The binder, an antibody Fv, covers a mixed surface of ClpS, the ATP-dependent Clp protease adaptor protein from Kutzneria: a stretch of helix, several neighboring strands and the loops between them. Nothing here is measured in the lab; the structures and the effect of every change come from computer prediction.

Target sequence: MKQWQVVVHDDAVNFYAVVVDVLNRVGGLSYDNAIEAAKRIQETGMVAISSTSQHAAELTAVRLRGYGLDATIAWSKS

Starting design: VH: EVQLVESGGGLVQPGGSLRLSCAASGFTVRDSMIHWVRQAPGKGLEWVASIHEDLDIISYADSVKGRFTISADTSKNTAYLQMNSLRAEDTAVYYCARQFSRALDYWGQGTLVTVSS VL: DIQMTQSPSSLSASVGDRVTITCRASQSIEKSLAWYQQKPGKAPKLLIYSASILQSGVPSRFSGSRSGTDFTLTISSLQPEDFATYYCQQSGSTTWTFGQGTKVEIK

Modelled complex:
């Protein structure tokens, strides 16, 4: 039901295409899933991406922030 | 246009209970992070609680844990703050606000809660 | 919890003055800081988010900057409508905190 998630928040800095590219290459999402995640961010202001553990979520969030995305972690329902 | 309207404030005795409502329009509460922030008379802002209903993400300030419960009714597009075991130090104007980019971009006008004998 | 130390608690200034308000975080929050303006009897208004990004509709005389855990709000030329109380707010953890506020008064 709940699991560790990487939460990516909308911002005024990154273009849609940049968000898709970073989610695909760094976030570990397939290209199609990166598109859907980026659309979700635009529509609702954030999206949750599943992770295998708290440590994995933290590492992914740090990497996404390094590429300029606004990422946090949460214990949440997918 | 995005709006939030708080209601339910009033005068209550210590130990009492009160439920605040935050009616939202122009966006969907289910898909948003909603926060409660309070301000005691003449004092600064204090964050109280937050909820993302769809993701079931809920957080509380230590000062209210165990006494306050944040919730949402998605069919009414409304968030709530149930306040139990109220104390004099809970006296404040209570704002609800919407999160965007980990800041609060829209706020209601607030509802006053007074806890006094 | 992450503590936000805001200074000064109040200041007096004249129209046209450059005003600087600072917040210091008790630990790293990267860019997870917002600035708000509040006038008496009104809800706070978001000015700046992500430390330095100006909210839509906010005049360009407002700016924010970061050096490590030190954050600064600057008003380049104070206007009559800028007399208010200003708050910083961190979102670097799941529990958010505000600075104690800075009241900007007319000299």

Numbering runs sequentially along each chain, with no antibody scheme applied. Binder residues are marked heavy-chain or light-chain, and unmarked residues belong to ClpS. Each round is built on, and compared with, the best design so far, called the working design.

Round 1 combines heavy-chain S101K/A103S with light-chain S93D, and the predicted effect is negative. Only heavy-chain S101, in CDR-H3, has a steady contact beforehand, a hydrogen bond to the backbone of D10. The variant cannot be placed with confidence, and no single substitution can be blamed.

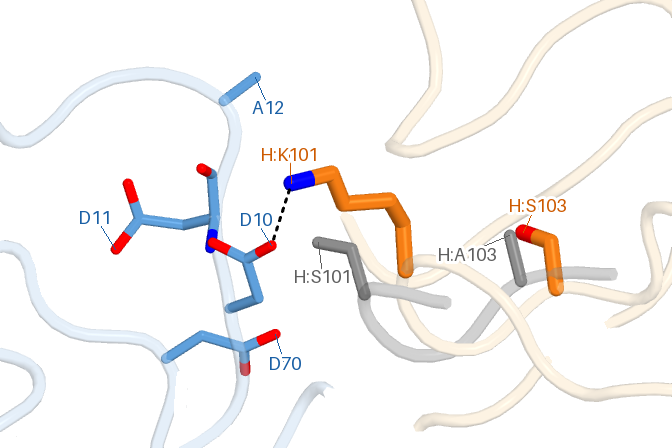
Heavy-chain S101K/A103S near D10, D11, A12 and D70, with old side chains in gray, new ones in orange and target residues in blue. The close-ups each come from a single predicted structure, whose polar contacts are dashed; the text follows the consensus of the predictions, so the two can differ.

In round 2, heavy-chain S101P is computed to be unfavorable. Proline has neither a hydroxyl nor a backbone NH to donate to D10, and it constrains the loop. Either could matter, but the model offers no reliable complex to check.

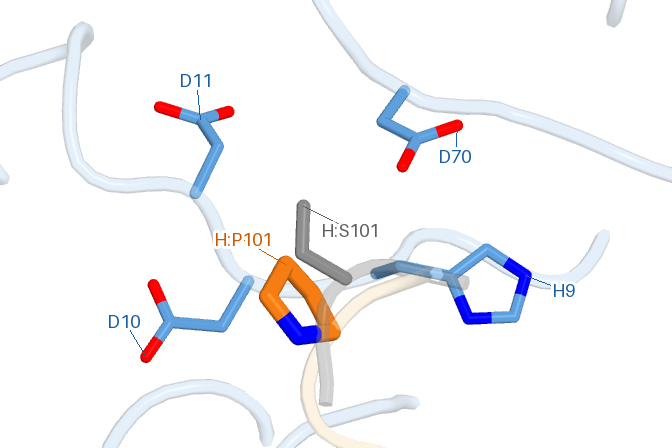
Heavy-chain S101P, laid onto the earlier pose, with H9, D10, D11 and D70.

Heavy-chain F100Y/S101Y, in round 3, is predicted to be harmful. Both original residues meet D10, the phenylalanine by packing and the serine by hydrogen bonding. Two tyrosines may crowd this loop, though the binding mode is too uncertain to tell.

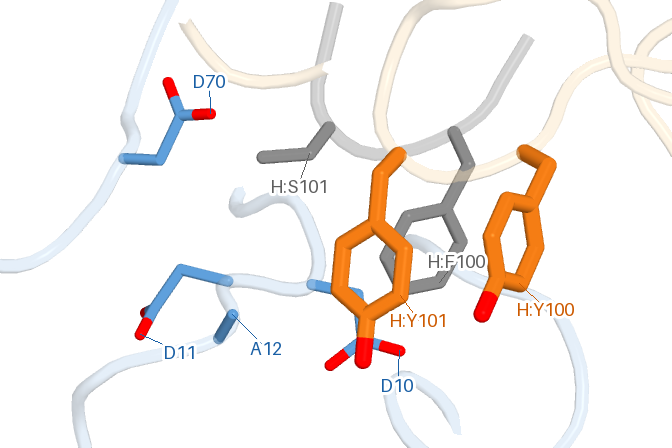
Heavy-chain F100Y/S101Y beside D10, D11, A12 and D70.

Round 4 brings heavy-chain D31W/R102F and light-chain Y49L, together expected to reduce affinity. The heavy-chain substitutions remove the charges that pair with R40 and D70, while the light-chain one replaces a ring resting on A12. No dependable pose emerges, and the three effects cannot be separated.

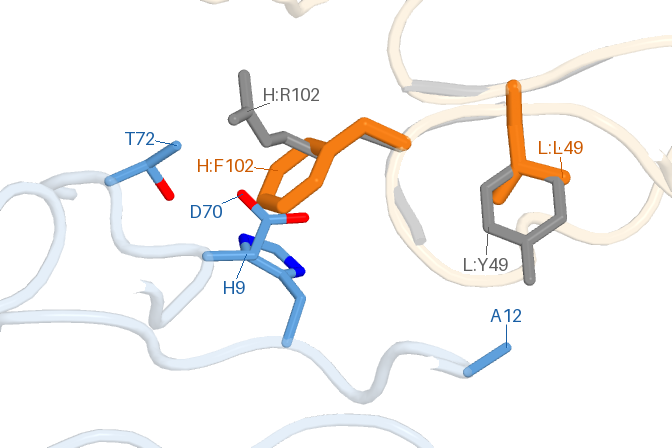
Heavy-chain R102F and light-chain Y49L, laid onto the earlier pose, with H9, A12, D70 and T72.

The round 5 variant, light-chain Y49N, is expected to be a weaker binder. A small, polar asparagine is probably a poor partner for the methyl group of A12, which this framework tyrosine covers. Its placement on the target is unresolved.

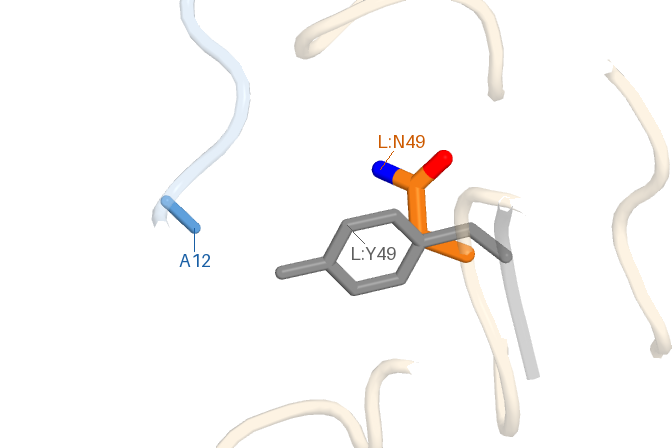
Light-chain Y49N next to A12.

For heavy-chain R102S in round 6, the predicted effect is negative. The arginine lies against H9 and T72 and forms a salt bridge with D70. Serine has neither the reach nor the charge, which plausibly explains why the model finds no convincing complex.

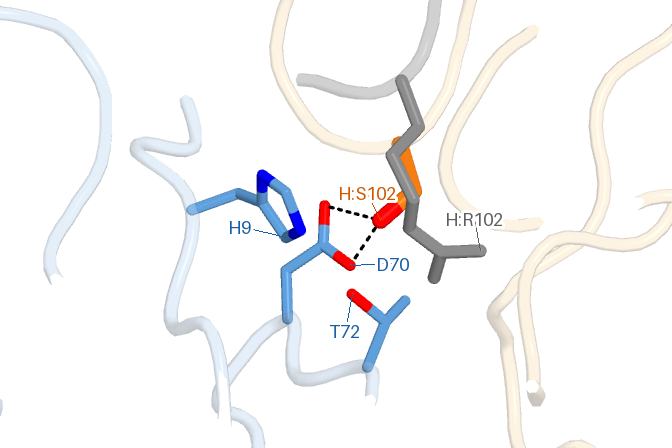
Heavy-chain R102S with H9, D70 and T72.

Round 7 pairs heavy-chain S101Y/R102N and is computed to be unfavorable. It replaces both the serine bonded to D10 and the arginine paired with D70, leaving the pose in doubt. The starting sequence remains the working design.

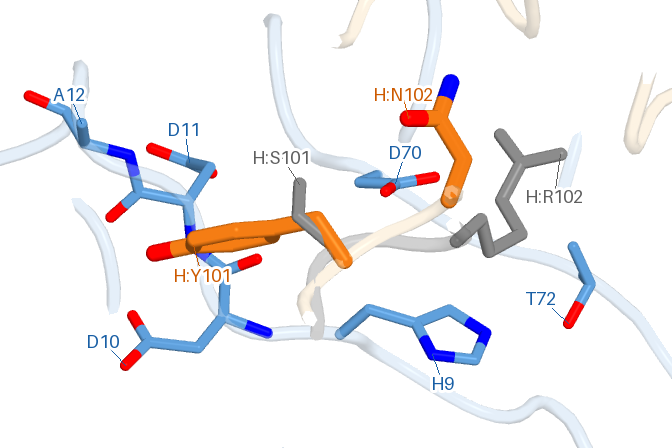
Heavy-chain S101Y/R102N, laid onto the earlier pose, with H9, D10, D11, A12, D70 and T72.

In round 8, heavy-chain D31V is expected to enhance affinity greatly, and it enters the working design. The CDR-H1 aspartate packs against T44 and forms a salt bridge with R40, whereas valine keeps only the packing. Heavy-chain D54 also loses its bridge to R40, and heavy-chain I57 leaves A74. These losses do not explain the gain; one possibility is that a nonpolar group suits T44 better than a carboxylate that must shed water.

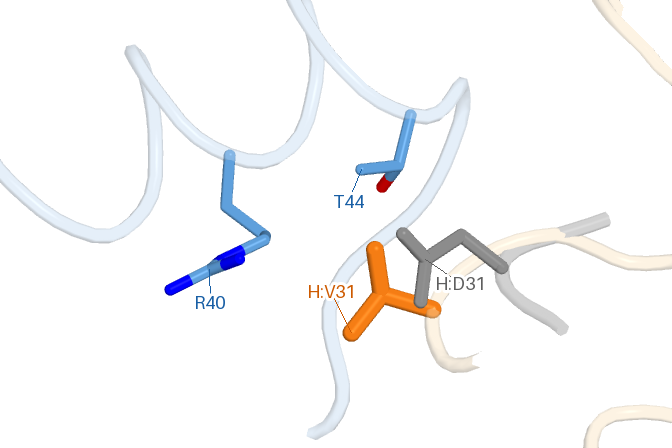
Heavy-chain D31V with R40 and T44.

Round 9 adds heavy-chain V31L/D54Q/L55Y, which is predicted to be helpful, and all three carry forward. The leucine stays on T44. In CDR-H2, the glutamine hydrogen bonds to R40, where the aspartate had only grazed K77. Heavy-chain Y55 retains the old leucine's packing on A48 and its backbone-to-backbone bond with K77, spreads over M46, V47 and S78, and hydrogen bonds to R40 and the A48 backbone. Heavy-chain I57 also returns to A74. The tyrosine gains the most contact, but the credit belongs to the set.

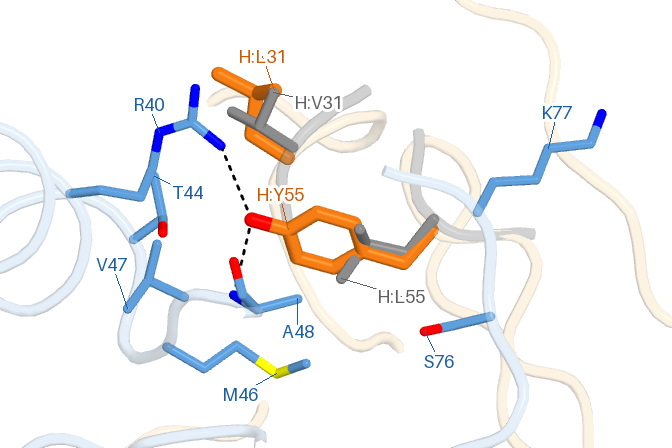
Heavy-chain V31L/L55Y with R40, T44, M46, V47, A48, S76 and K77.

Heavy-chain I57Y, in round 10, is computed to be strongly unfavorable. The CDR-H2 isoleucine sits on the small strand residues A74 and S76. An aromatic ring may be too bulky here, although the variant has no trustworthy pose to confirm a clash.

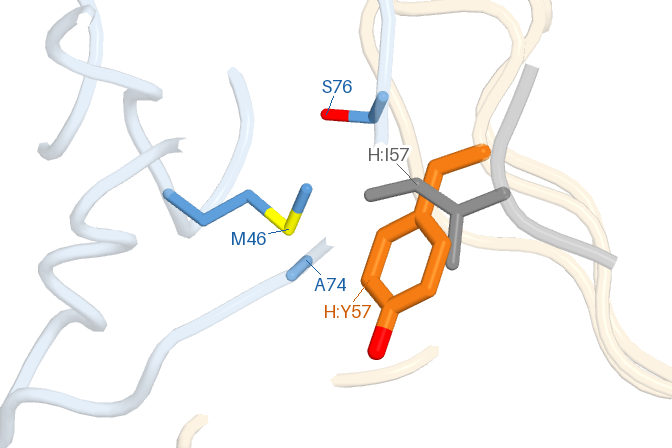
Heavy-chain I57Y with M46, A74 and S76.

Round 11 tests heavy-chain F100Y alone, and the predicted effect is strongly negative. The phenylalanine by now packs against D10, E43, T44 and G45; tyrosine loses E43 and gains a hydrogen bond to the Q42 backbone. Further away, heavy-chain Y55 gives up its bonds to the A48 and K77 backbones and its packing on S78. It bonds to S76 instead, while heavy-chain D56 bonds to K77 and S78. Accommodating one hydroxyl appears to shift CDR-H2 into a poorer register.

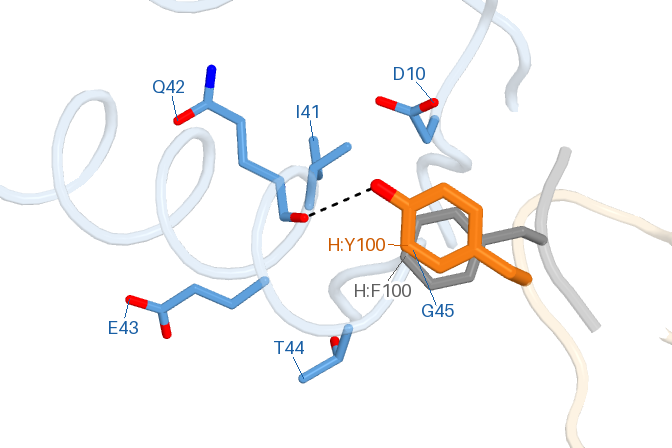
Heavy-chain F100Y with D10 and the stretch from I41 to G45.

With heavy-chain F100R and light-chain Y49L, the round 12 variant is expected to be a stronger binder and becomes the working design. Arginine lets go of D10 and E43, stays against T44 and G45, and hydrogen bonds to the T44 backbone. A carbonyl at the end of a helix is a natural partner for this positive side chain. The leucine only brushes A12, and light-chain E30 recovers a salt bridge with R65 that had lapsed since the start. Neither substitution is tested alone, so their shares are unknown.

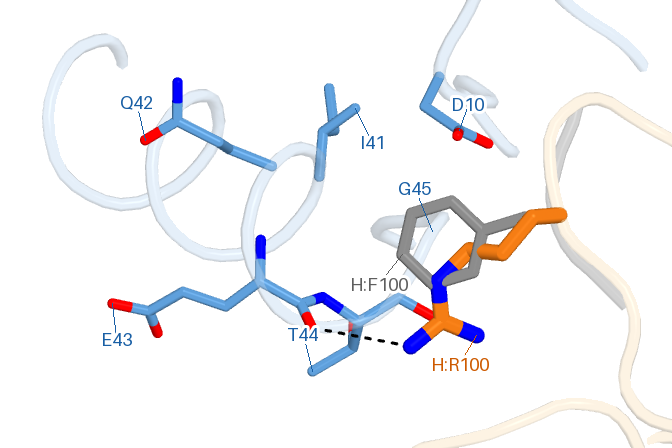
Heavy-chain F100R with D10 and the stretch from I41 to G45.

In round 13, heavy-chain R100H with light-chain E30L/I53D is expected to reduce affinity sharply. Histidine still packs on T44 and G45 but trades the T44 backbone bond for one to D10, where heavy-chain S101 also gains contact. In CDR-L1, leucine cannot maintain the salt bridge with R65, and in CDR-L2 a charged aspartate replaces isoleucine against A12. Any of the three could contribute.

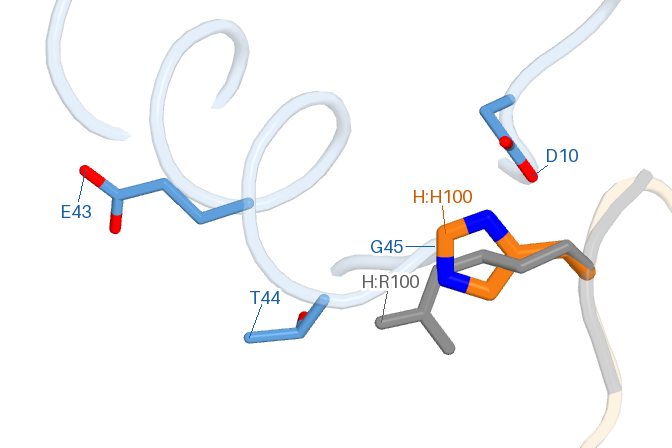
Heavy-chain R100H with D10, E43, T44 and G45.

Round 14, heavy-chain I57K, is predicted to be very harmful. Lysine makes little contact with A74 and S76, where isoleucine packs. Neighboring heavy-chain D56 loses its salt bridge and hydrogen bond with K2, and light-chain E30 parts from R65. Taken with the tyrosine result, this suggests that the site prefers a compact, nonpolar side chain.

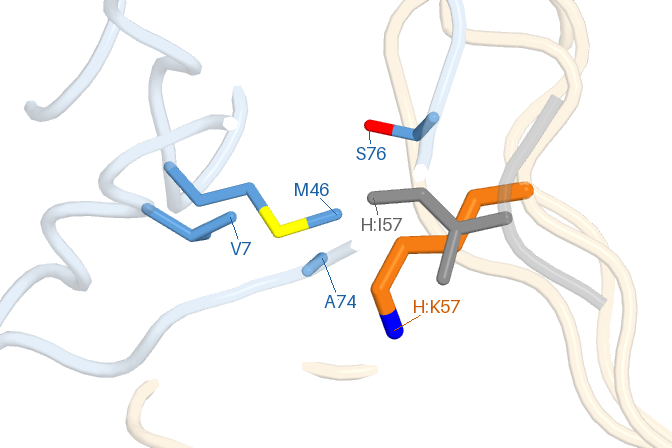
Heavy-chain I57K with V7, M46, A74 and S76.

The predicted effect of heavy-chain Y55G in round 15 is strongly negative. The packing on M46, V47, A48 and S78 disappears along with the bond to the A48 backbone, leaving a glancing contact with S76. Even the backbone-to-backbone bond with K77 goes, so the side chain probably helps hold the loop in place.

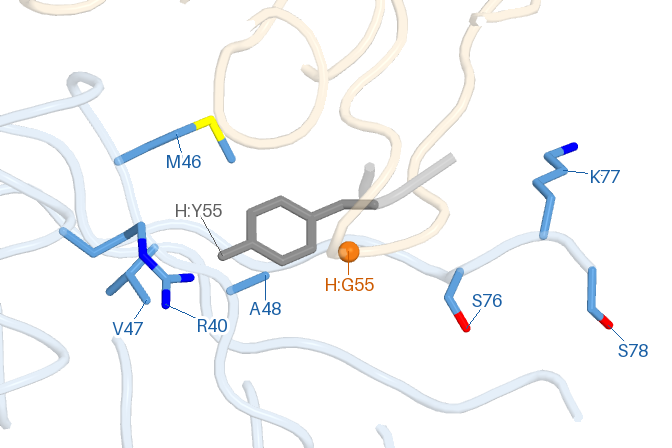
Heavy-chain Y55G with R40, M46, V47, A48, S76, K77 and S78.

Round 16 makes heavy-chain Y55F/S101R and is computed to be unfavorable. Phenylalanine preserves the ring's packing and the K77 bond but lacks the hydroxyl that reaches the A48 backbone. Arginine keeps serine's main-chain bond to D10 and lies across D10, D11 and A12, but loses the side-chain bond. Either lost bond may account for the decline.

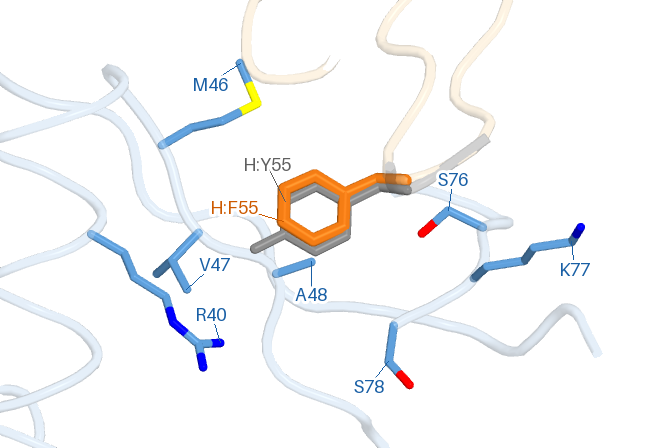
Heavy-chain Y55F with R40, M46, V47, A48, S76, K77 and S78.

The best design overall is that of round 12, carrying heavy-chain D31L/D54Q/L55Y/F100R and light-chain Y49L. Its interface is confidently modelled, and it is expected to be a much stronger binder than the starting design.

Final design: VH: EVQLVESGGGLVQPGGSLRLSCAASGFTVRLSMIHWVRQAPGKGLEWVASIHEQYDIISYADSVKGRFTISADTSKNTAYLQMNSLRAEDTAVYYCARQRSRALDYWGQGTLVTVSS VL: DIQMTQSPSSLSASVGDRVTITCRASQSIEKSLAWYQQKPGKAPKLLILSASILQSGVPSRFSGSRSGTDFTLTISSLQPEDFATYYCQQSGSTTWTFGQGTKVEIK

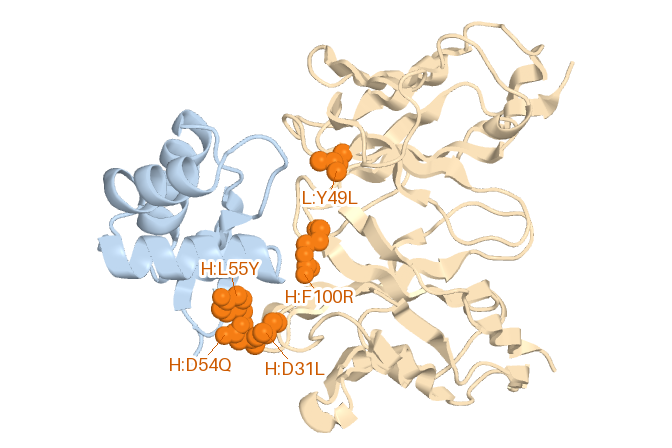
The whole final complex, with the target in pale blue, the binder in pale orange and side chains that differ from the start as orange spheres.

The predictions favor a CDR-H2 that fits closely against the target's strands. Heavy-chain position 55 calls for a large ring over M46, V47 and A48, probably with tyrosine's hydroxyl, and position 57 for a compact hydrophobe on A74 and S76. Between them, heavy-chain D56 pairs with K2. At the helix, the favored designs put an aliphatic residue on T44 at heavy-chain position 31, a glutamine toward R40 at 54 and an arginine on the T44 backbone at 100, though the last two are only tested in combinations. Salt bridges to R40 appear dispensable.

Elsewhere, the models support keeping heavy-chain R102 opposite D70 and, less directly, light-chain E30 opposite R65. They also favor the small hydrogen-bonding heavy-chain S101 beside D10, and nonpolar cover for A12. The substitutions they disfavor on their own are glycine at heavy-chain 55, tyrosine or lysine at 57, tyrosine at 100, proline at 101 and serine at 102, along with asparagine at light-chain 49.